# Design review: a nanobody against an Eggerthellaceae histidine kinase

The target is a histidine kinase from Eggerthellaceae, and the sequence used may be a single domain of it. The site is a mostly helical surface with adjoining loops, mixing charged, polar and hydrophobic side chains.

Target sequence: MTLETLYAHMDADYSESLRRIGGDERIVKYLRIMRRDPSFDALREAVESQDYRTAFRAAHTIKGASLNLGLTKLVDCSSKLTEALRPQEPNEAVAPLFKETERVYQEAITCIDALLDDTEER

The binder is a 118-residue nanobody whose three variable loops, CDR1, CDR2 and CDR3, rest on a supporting framework. At the start it cannot be placed on the target with confidence.

Starting sequence: EVQLVESGGGVVQPGGSLRLSCAASGFTISTSIMAWYRQAAGIERELIASILPDGNTIYVDSVKGRFTISRDNSENTMYLQMNSLRAEDTGLYYCARRNLRRIRHDYWGQGTLVTVSS

Backbone model:
């Protein structure tokens, strides 16, 4: 897996992110940080328990990380989910937006794991 | 009691084809992130292909266009169709169930050996 292929999976502009972030090594460093971030676990649990305050904070964190990396597909779905959660109250749109965010997050994490070679996993 | 059992490995000539199977029990593959890994001698396991719950597939560049991951949800079985095999494809092939957890907690099969020999 290359960074170029990973960004293509995310419907994202690798050249733009490379220019802004300043190099492949820095992009990889940020991808490792995102891969280890507990926010998606927190989001899933909060949505399941209808804890909308925690769900909003977790979705907002995921959006921020995806913006920093320029992962456009993940930015798009996490932004919609964040806005649906912003009132911190029941909203029928949350479940389908969470499902879409989950689908895209699964794709991102799978690409990151393919990029990093599983040398650090045990 | 999650179990993953790989089969279909063997010895094949370069340019040949093999189809690997991964029979799963104790969970439903259609709602899981499923993957194939390979391990060549003296090298760490590498992810080569994955199939996501929505049916989306991801391949590493070295196998893209030659390998096809698929699943049969009614048989709870994942497949890897390997075409245009090369010597560098030789290795032990594992199927895996992966999760999204920050600390990975993957389940692994025992592996099936693929040997591509000229």
């Amino acid at each position: 897996m290359t960074l170029e292929t990973l960004y293509a999976h995310m419907d994202a502009d690798y050249s733009e992110s490379l220019r802004r972030i300043g190099g492949d090594e820095r992009i990889v460093k940020y991808l490792r940080i995102m891969r280890r971030d507990p926010s998606f676990d927190a989001l899933r649990e909060a949505v399941e328990s209808q804890d909308y305050r925690t769900a909003f904070r977790a979705a907002h964190t995921i959006k921020g990380a995806s913006l920093n990396l320029g992962l456009t597909k993940l930015v798009d779905c996490s932004s919609k989910l964040t806005e649906a959660l912003r009132p911190q109250e029941p909203n029928e749109a949350v479940a389908p937006l969470f499902k879409e965010t989950e689908r895209v997050y699964q794709e991102a994490i799978t690409c990151i794991d393919a990029l990093l070679d599983d040398t650090e996993e045990r | 009691e999650v179990q993953l059992v790989e089969s279909g490995g063997g010895v094949v000539q370069p340019g040949g084809s093999l189809r690997l199977s991964c029979a799963a029990s104790g969970f439903t593959i259609s709602t899981s992130i499923m993957a194939w890994y390979r391990q060549a001698a003296g090298i760490e396991r590498e992810l080569i292909a994955s199939i996501l719950p929505d049916g989306n597939t991801i391949y590493v560049d070295s196998v893209k266009g030659r390998f096809t991951i698929s699943r049969d949800n009614s048989e709870n079985t994942m497949y890897l169709q390997m075409n245009s095999l090369r010597a560098e494809d030789t290795g032990l092939y594992y199927c895996a169930r992966r999760n999204l957890r920050r600390i990975r907690h993957d389940y692994w099969g025992q592996g099936t050996l693929v040997t591509v020999s000229s």

Residues are numbered sequentially along each chain, not by an antibody convention. All structures and effects on binding are computed estimates, and none has been tested by experiment.

Step 1. In the binder's CDR3, Arg102 and Arg104 both change to Asn. With the starting design unplaced, neither arginine has known contacts. The pair is predicted to be deleterious, and the starting design is kept. The variant has two fewer positive charges and also lacks a reliable placement, so contacts cannot explain the result.

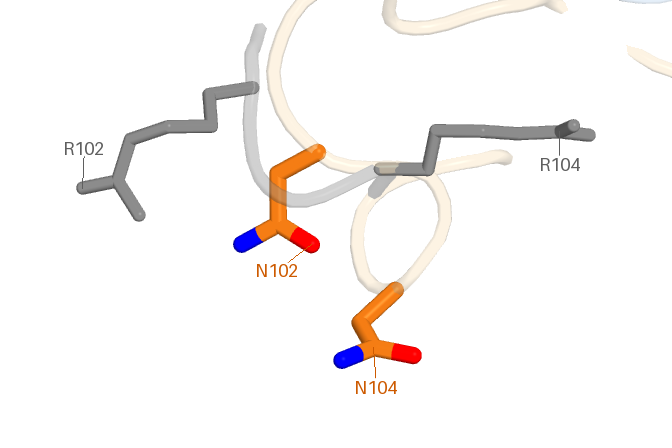
Arg102 to Asn and Arg104 to Asn, with old side chains gray and new ones orange; target residues, blue in close-ups, are too distant to appear here. Throughout, dashed lines are the polar contacts of just the one model drawn; the text counts only contacts that most of the models share.

Step 2. Two CDR1 residues each lose a carbon: Ile29 to Val and Ile33 to Val. Neither isoleucine has an assignable partner. This variant comes out far ahead in the prediction and becomes the best design so far. The nanobody now takes a defined position, with Val33 grazing target Gln106 and Thr110 and Val29 making no lasting contact. So little direct contact suggests that the smaller side chains help the loop settle or let neighbors approach the helix, though neither mutation can be credited alone.

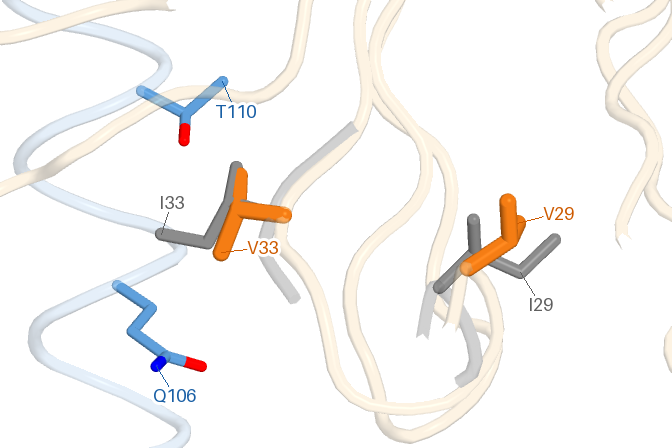
Ile29 to Val and Ile33 to Val, with target Gln106 and Thr110.

Step 3. Ser50 to Asp in CDR2 is paired with Arg98 to Ser in CDR3. Ser50 lightly touches target Thr110, while Arg98 lies against Thr110 and Asp113, hydrogen bonding to the first and forming a salt bridge with the second. The combination is predicted to be strongly deleterious and is dropped. No dependable placement remains, plausibly because the salt bridge is gone and a new negative charge faces an acidic helix.

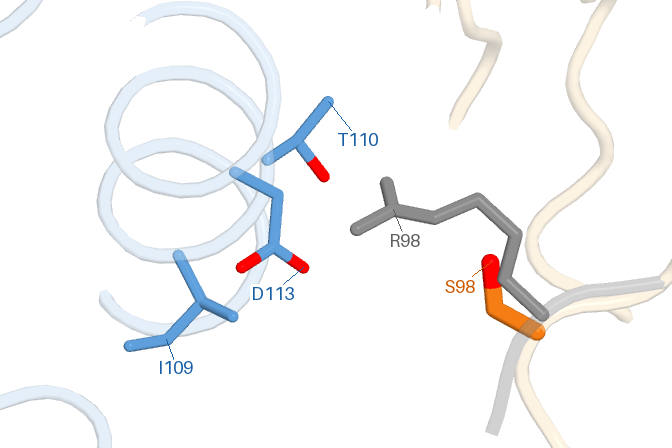
Arg98 to Ser, overlaid beside target Ile109, Thr110 and Asp113.

Step 4. CDR3 takes Leu100 to Val and Arg104 to Pro. Leu100 rests on target Gln106 and Ile109; Arg104 forms a salt bridge with target Asp113 but lies near the similarly charged Arg35. In the prediction the variant falls far behind, and its position becomes uncertain. Valine may be too short to reach the helix, while proline removes the charge and restricts the loop's backbone.

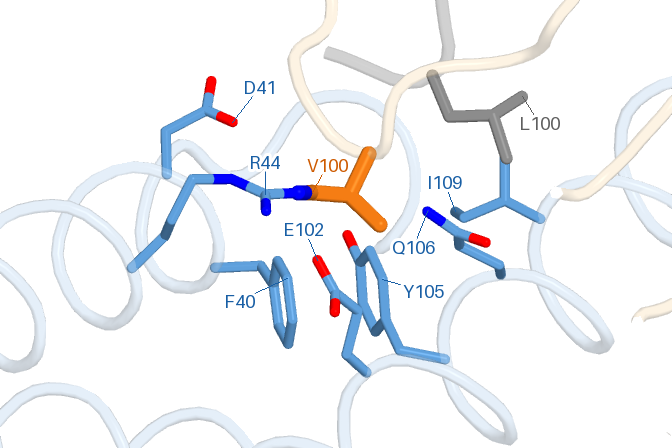
Leu100 to Val, among target residues including Phe40, Tyr105, Gln106 and Ile109.

Step 5. The mutations are Asp54 to Thr and Asn56 to Arg, both in CDR2. Asp54 sits against target Arg103 in a salt bridge, and Asn56 hydrogen bonds to target Glu107. Together they are predicted to be highly deleterious. The model no longer settles on a complex. Threonine cannot replace the charge pairing, and a long arginine may crowd this spot or be repelled by Arg103.

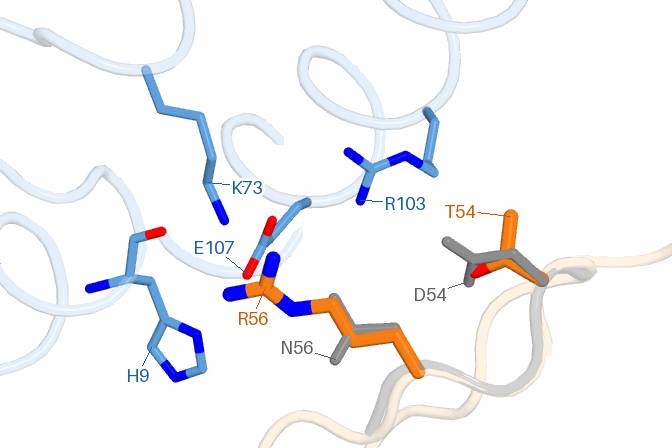
Asp54 to Thr and Asn56 to Arg, overlaid near target His9, Lys73, Arg103 and Glu107.

Step 6. Asn56 to Lys comes with Arg104 to Asn, replacing a hydrogen bond partner of target Glu107 and a salt bridge partner of target Asp113. The result comes out far behind the best design so far in the prediction, with no trustworthy binding geometry. Lysine might seem a match for Glu107, but its length may fit poorly, or the lost arginine may outweigh any gain.

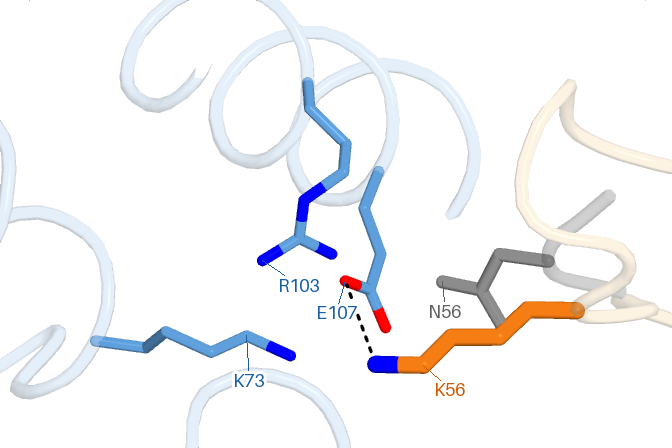
Asn56 to Lys, with target Lys73, Arg103 and Glu107.

Step 7. Two aromatic rings enter CDR2 through Leu52 to Tyr and Asn56 to Trp. Both old residues meet target Glu107, the leucine by packing and the asparagine by a hydrogen bond. A large deleterious effect is predicted. The binder cannot be placed reliably, perhaps because two bulky rings do not fit against the same stretch of helix.

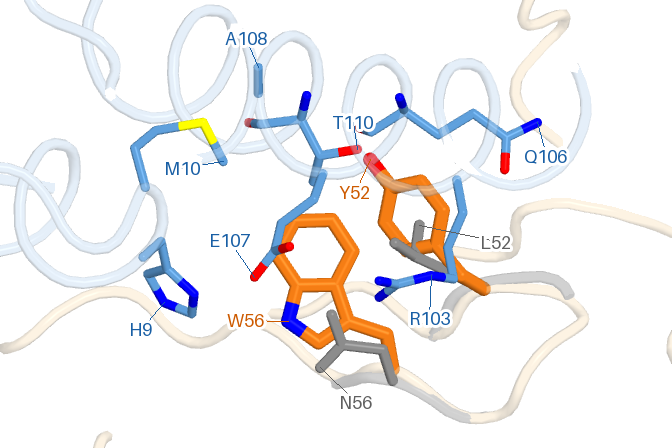
Leu52 to Tyr and Asn56 to Trp, overlaid near target residues including His9, Arg103 and Glu107.

Step 8. Thr57 to Gln in CDR2 accompanies Arg98 to Lys. Thr57 only brushes target His9, whereas Arg98 engages target Thr110 and Asp113. The prediction puts this variant far behind, without a defined interface. Lysine keeps the charge but lacks arginine's flat, branched hydrogen bonding group, which may be needed to hold both partners. The glutamine could also contribute.

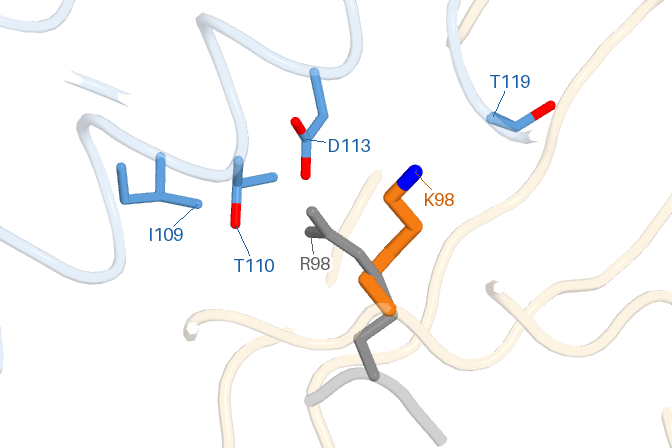
Arg98 to Lys, with target Ile109, Thr110, Asp113 and Thr119.

Step 9. Leu100 changes to His and Arg104 to Tyr. The leucine lies on target Gln106 and Ile109, and the arginine pairs with target Asp113. These mutations are predicted to be strongly deleterious, leaving the binder's position unresolved. Histidine is probably a poorer partner than leucine for the nonpolar Ile109, and tyrosine offers no positive charge.

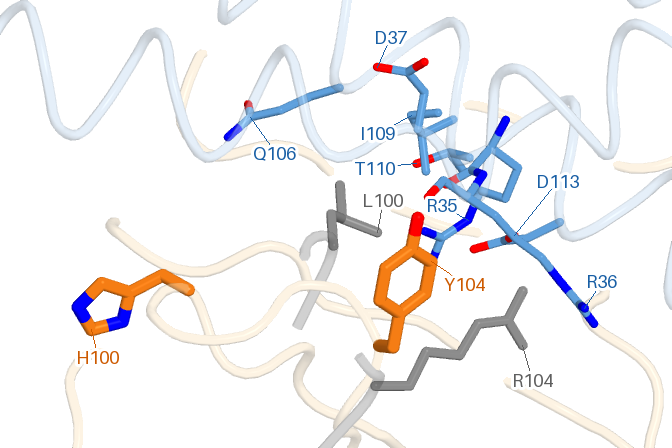
Leu100 to His and Arg104 to Tyr, overlaid near target residues including Arg35, Ile109 and Asp113.

Step 10. Leu100 to Gln is combined with its neighbor's mutation, Arg101 to Lys. Leu100 contacts target Gln106 and Ile109. Arg101 hydrogen bonds through its backbone to target Arg35 and lies against Asp41 and the likewise positive Arg44. The pair comes out far behind in the prediction, and no new contacts can be trusted. Since charge is preserved, the loss of leucine's hydrophobic surface or arginine's shape is a likelier cause.

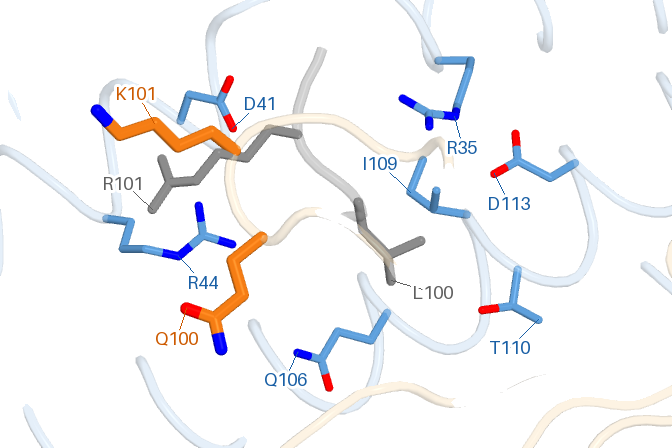
Leu100 to Gln and Arg101 to Lys, overlaid near target residues including Asp41, Arg44 and Ile109.

Step 11. Asn56 to Lys and Leu100 to Glu put opposite charges into separate loops. Asn56 bonds to target Glu107, and Leu100 covers target Gln106 and Ile109. The change is predicted to be severely deleterious, and the complex loses definition. Glutamate would bring charge onto a nonpolar contact close to target Asp113, and lysine may again be too long for its position.

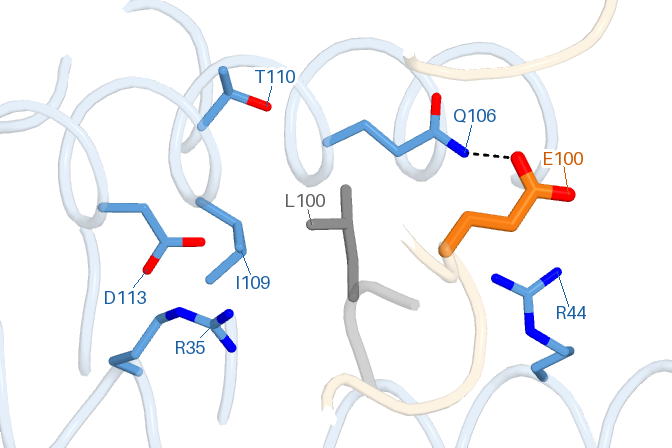
Leu100 to Glu, with target residues including Gln106, Ile109 and Asp113.

Step 12. Val33 to Thr is tried with Arg98 to Ser. Val33 skims target Gln106 and Thr110, and Arg98 bonds to Thr110 and Asp113. This variant lands far behind in the prediction and has no clear placement. Serine at position 98 has now fared badly alongside two different mutations, which points to the missing arginine without isolating it.

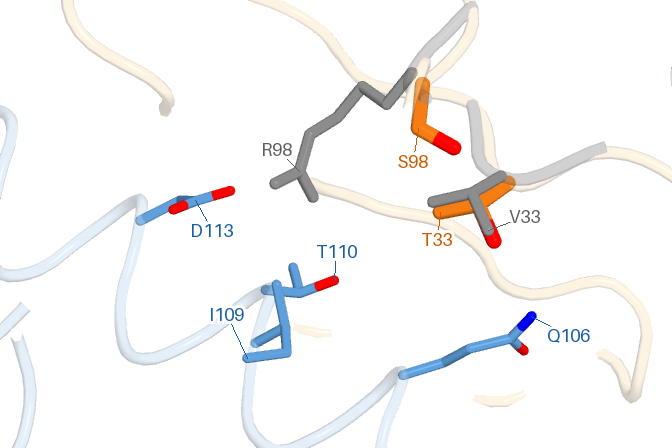
Val33 to Thr and Arg98 to Ser, overlaid near target Gln106, Ile109, Thr110 and Asp113.

Step 13. Tyr59 to Phe in CDR2 joins Arg98 to Pro. Tyr59 has a glancing contact with target Met1, while Arg98 holds target Thr110 and Asp113. The predicted effect is strongly deleterious. The binder sits differently, with Pro98 against target Met1 and Thr2 and a hydrogen bond joining its backbone to that of Met1; Phe59 has no consistent partner. Contacts at the chain's end seem a poor substitute for arginine's hold on the helix.

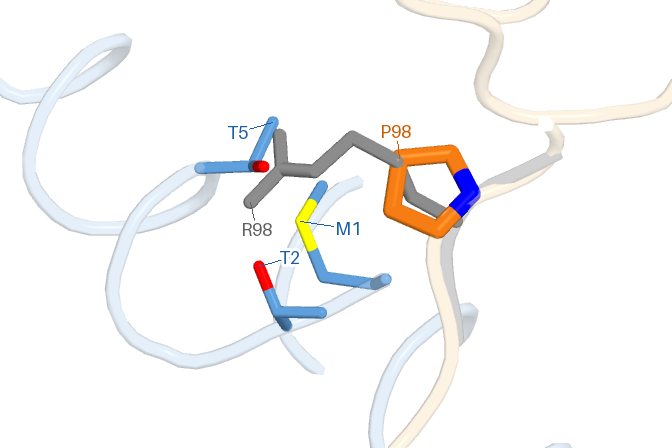
Arg98 to Pro, with the old binder overlaid, beside target Met1, Thr2 and Thr5.

Step 14. Asn56 to Thr is paired with Asp106 to Phe in CDR3. Asn56 hydrogen bonds to target Glu107, and binder Asp106 has no persistent target contact. The pair is predicted to be strongly beneficial, and both mutations join the two valines in the best design so far. Thr56 lightly touches target His9 and Glu107, Phe106 just reaches Asp113, and the whole binder shifts. Framework Leu47 and Val60 gain packing against target Asp113 and Ala114, respectively, although binder Glu44 approaches the like charge of target Asp118. Binder Ile58 stops packing against His9 and Glu107, and binder Asp61 loses its hydrogen bond to target Thr2. The gain may come from this reseating, with neither mutation's share known, and the Asn56 hydrogen bond appears dispensable.

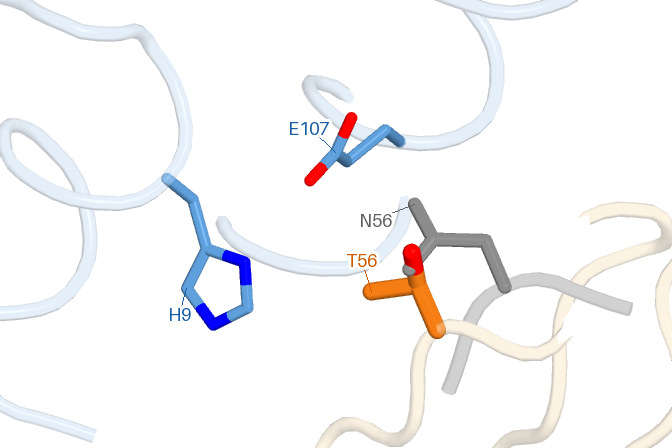
Asn56 to Thr, with target His9 and Glu107.

Step 15. CDR2 takes Leu52 to Glu and Ile58 to Leu. Leu52 leans on target Glu107, and Ile58 now rests on target Thr110 and Cys111. Against the updated design, the variant comes out far behind in the prediction and cannot be positioned with confidence. Repulsion between Glu52 and Glu107 is a likely cause, though leucine's different branching may also disturb the packing at position 58.

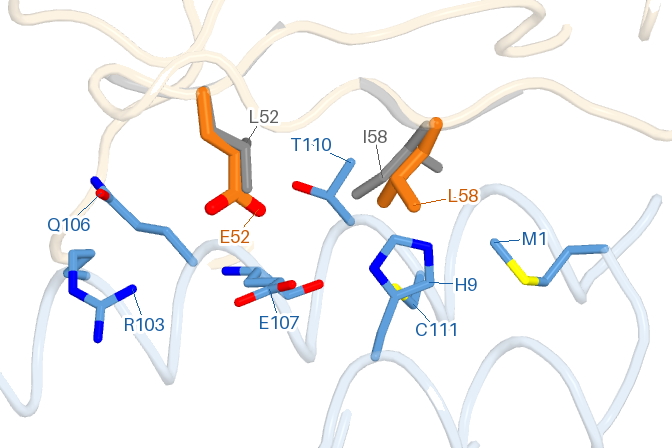
Leu52 to Glu and Ile58 to Leu, overlaid near target residues including Glu107, Thr110 and Cys111.

Step 16. Tyr59 to Asn comes with Ile103 to Leu in CDR3. Tyr59 grazes target Met1, while Ile103 nestles against target Phe40, Asp41, Tyr105 and Ile109, its backbone hydrogen bonding to Asp41. The mutations are predicted to be highly deleterious and are not kept. Asn59 still grazes Met1, but Leu103 retains only the packing with Phe40 and Tyr105, and binder Arg104 loses a hydrogen bond to the backbone of target Asp37. This suggests that the patch suits isoleucine's shape, which branches close to the backbone.

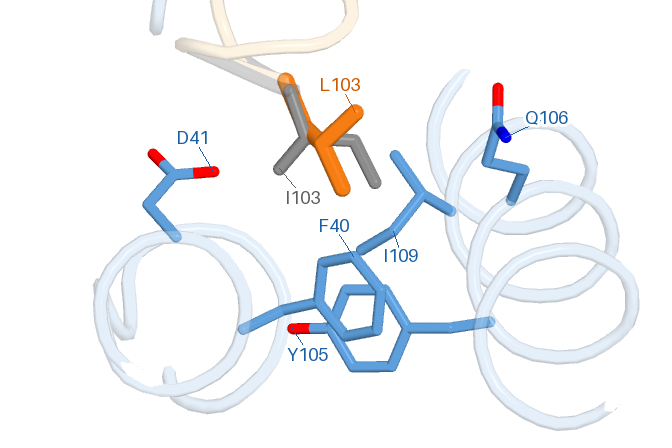
Ile103 to Leu, with target Phe40, Asp41, Tyr105, Gln106 and Ile109.

Step 17. Tyr59 changes to Arg and Arg101 to Lys. Tyr59 makes its light contact with target Met1, and Arg101 now forms a salt bridge with target Glu48. The variant comes out behind in the prediction. Arg59 keeps the Met1 contact, but Lys101 only brushes target Asp41 and Arg44. The lost salt bridge probably outweighs any relief from binder Glu44 no longer lying near target Asp118.

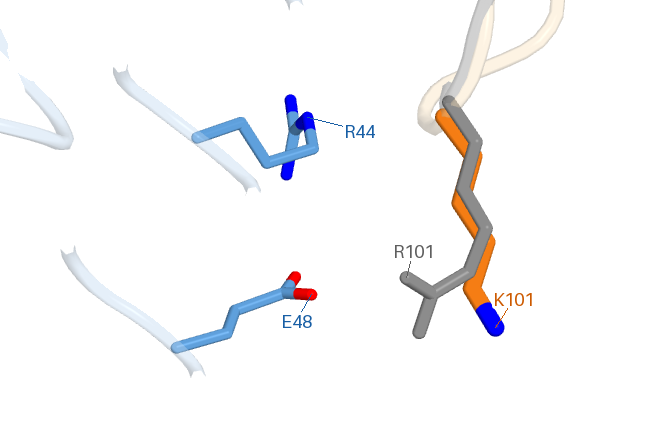
Arg101 to Lys, with target Arg44 and Glu48.

The best design overall is the one from step 14, carrying Ile29 to Val, Ile33 to Val, Asn56 to Thr and Asp106 to Phe. It comes out far ahead of the start in the prediction, and its interface is modeled with confidence.

Final sequence: EVQLVESGGGVVQPGGSLRLSCAASGFTVSTSVMAWYRQAAGIERELIASILPDGTTIYVDSVKGRFTISRDNSENTMYLQMNSLRAEDTGLYYCARRNLRRIRHFYWGQGTLVTVSS

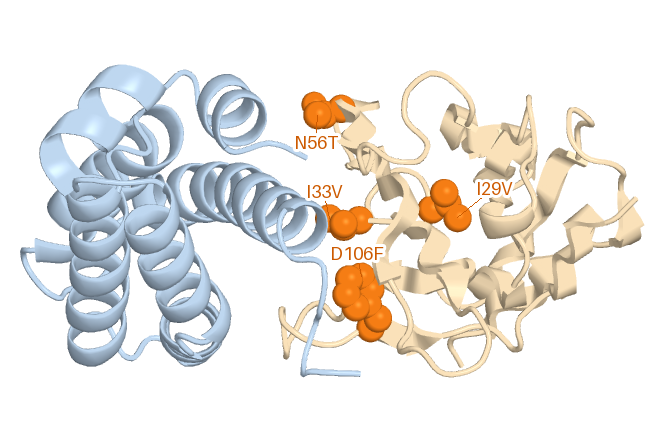
The whole final complex, with the target pale blue, the binder pale orange and the side chains that differ from the start as orange spheres.

Against this target, the predictions favor a CDR3 that combines a shaped hydrophobic contact with several arginines. Binder Ile103 fits against target Phe40, Tyr105 and Ile109. Around it, Arg98 bonds to target Thr110 and Asp113, Arg101 pairs with Glu48, and Arg104, earlier a partner of Asp113, pairs with Asp41 while lying along Arg35, Arg36 and Pro38. Leucine is favored at binder position 100, although its replacements all precede the shift, and in the final model its contact is a backbone hydrogen bond to target Arg44.

In CDR2, the favored arrangement has an acidic Asp54 facing target Arg103, with aliphatic Leu52 on Glu107 and Ile58 on Thr110 and Cys111. Framework Leu47 and Val60 extend that packing to target Ala114. Compact side chains at binder positions 29, 33 and 56, together with Phe106, make little direct contact and may help mainly by seating the binder.

The predictions disfavor long or bulky residues at binder position 56, an acid facing target Glu107, polar replacements for Leu100 and loss of the interface arginines. Even arginine to lysine and isoleucine to leucine deserve caution. Because every step changes two residues, these preferences are inferred from pairs, but together they favor preserving side chain shape as well as charge.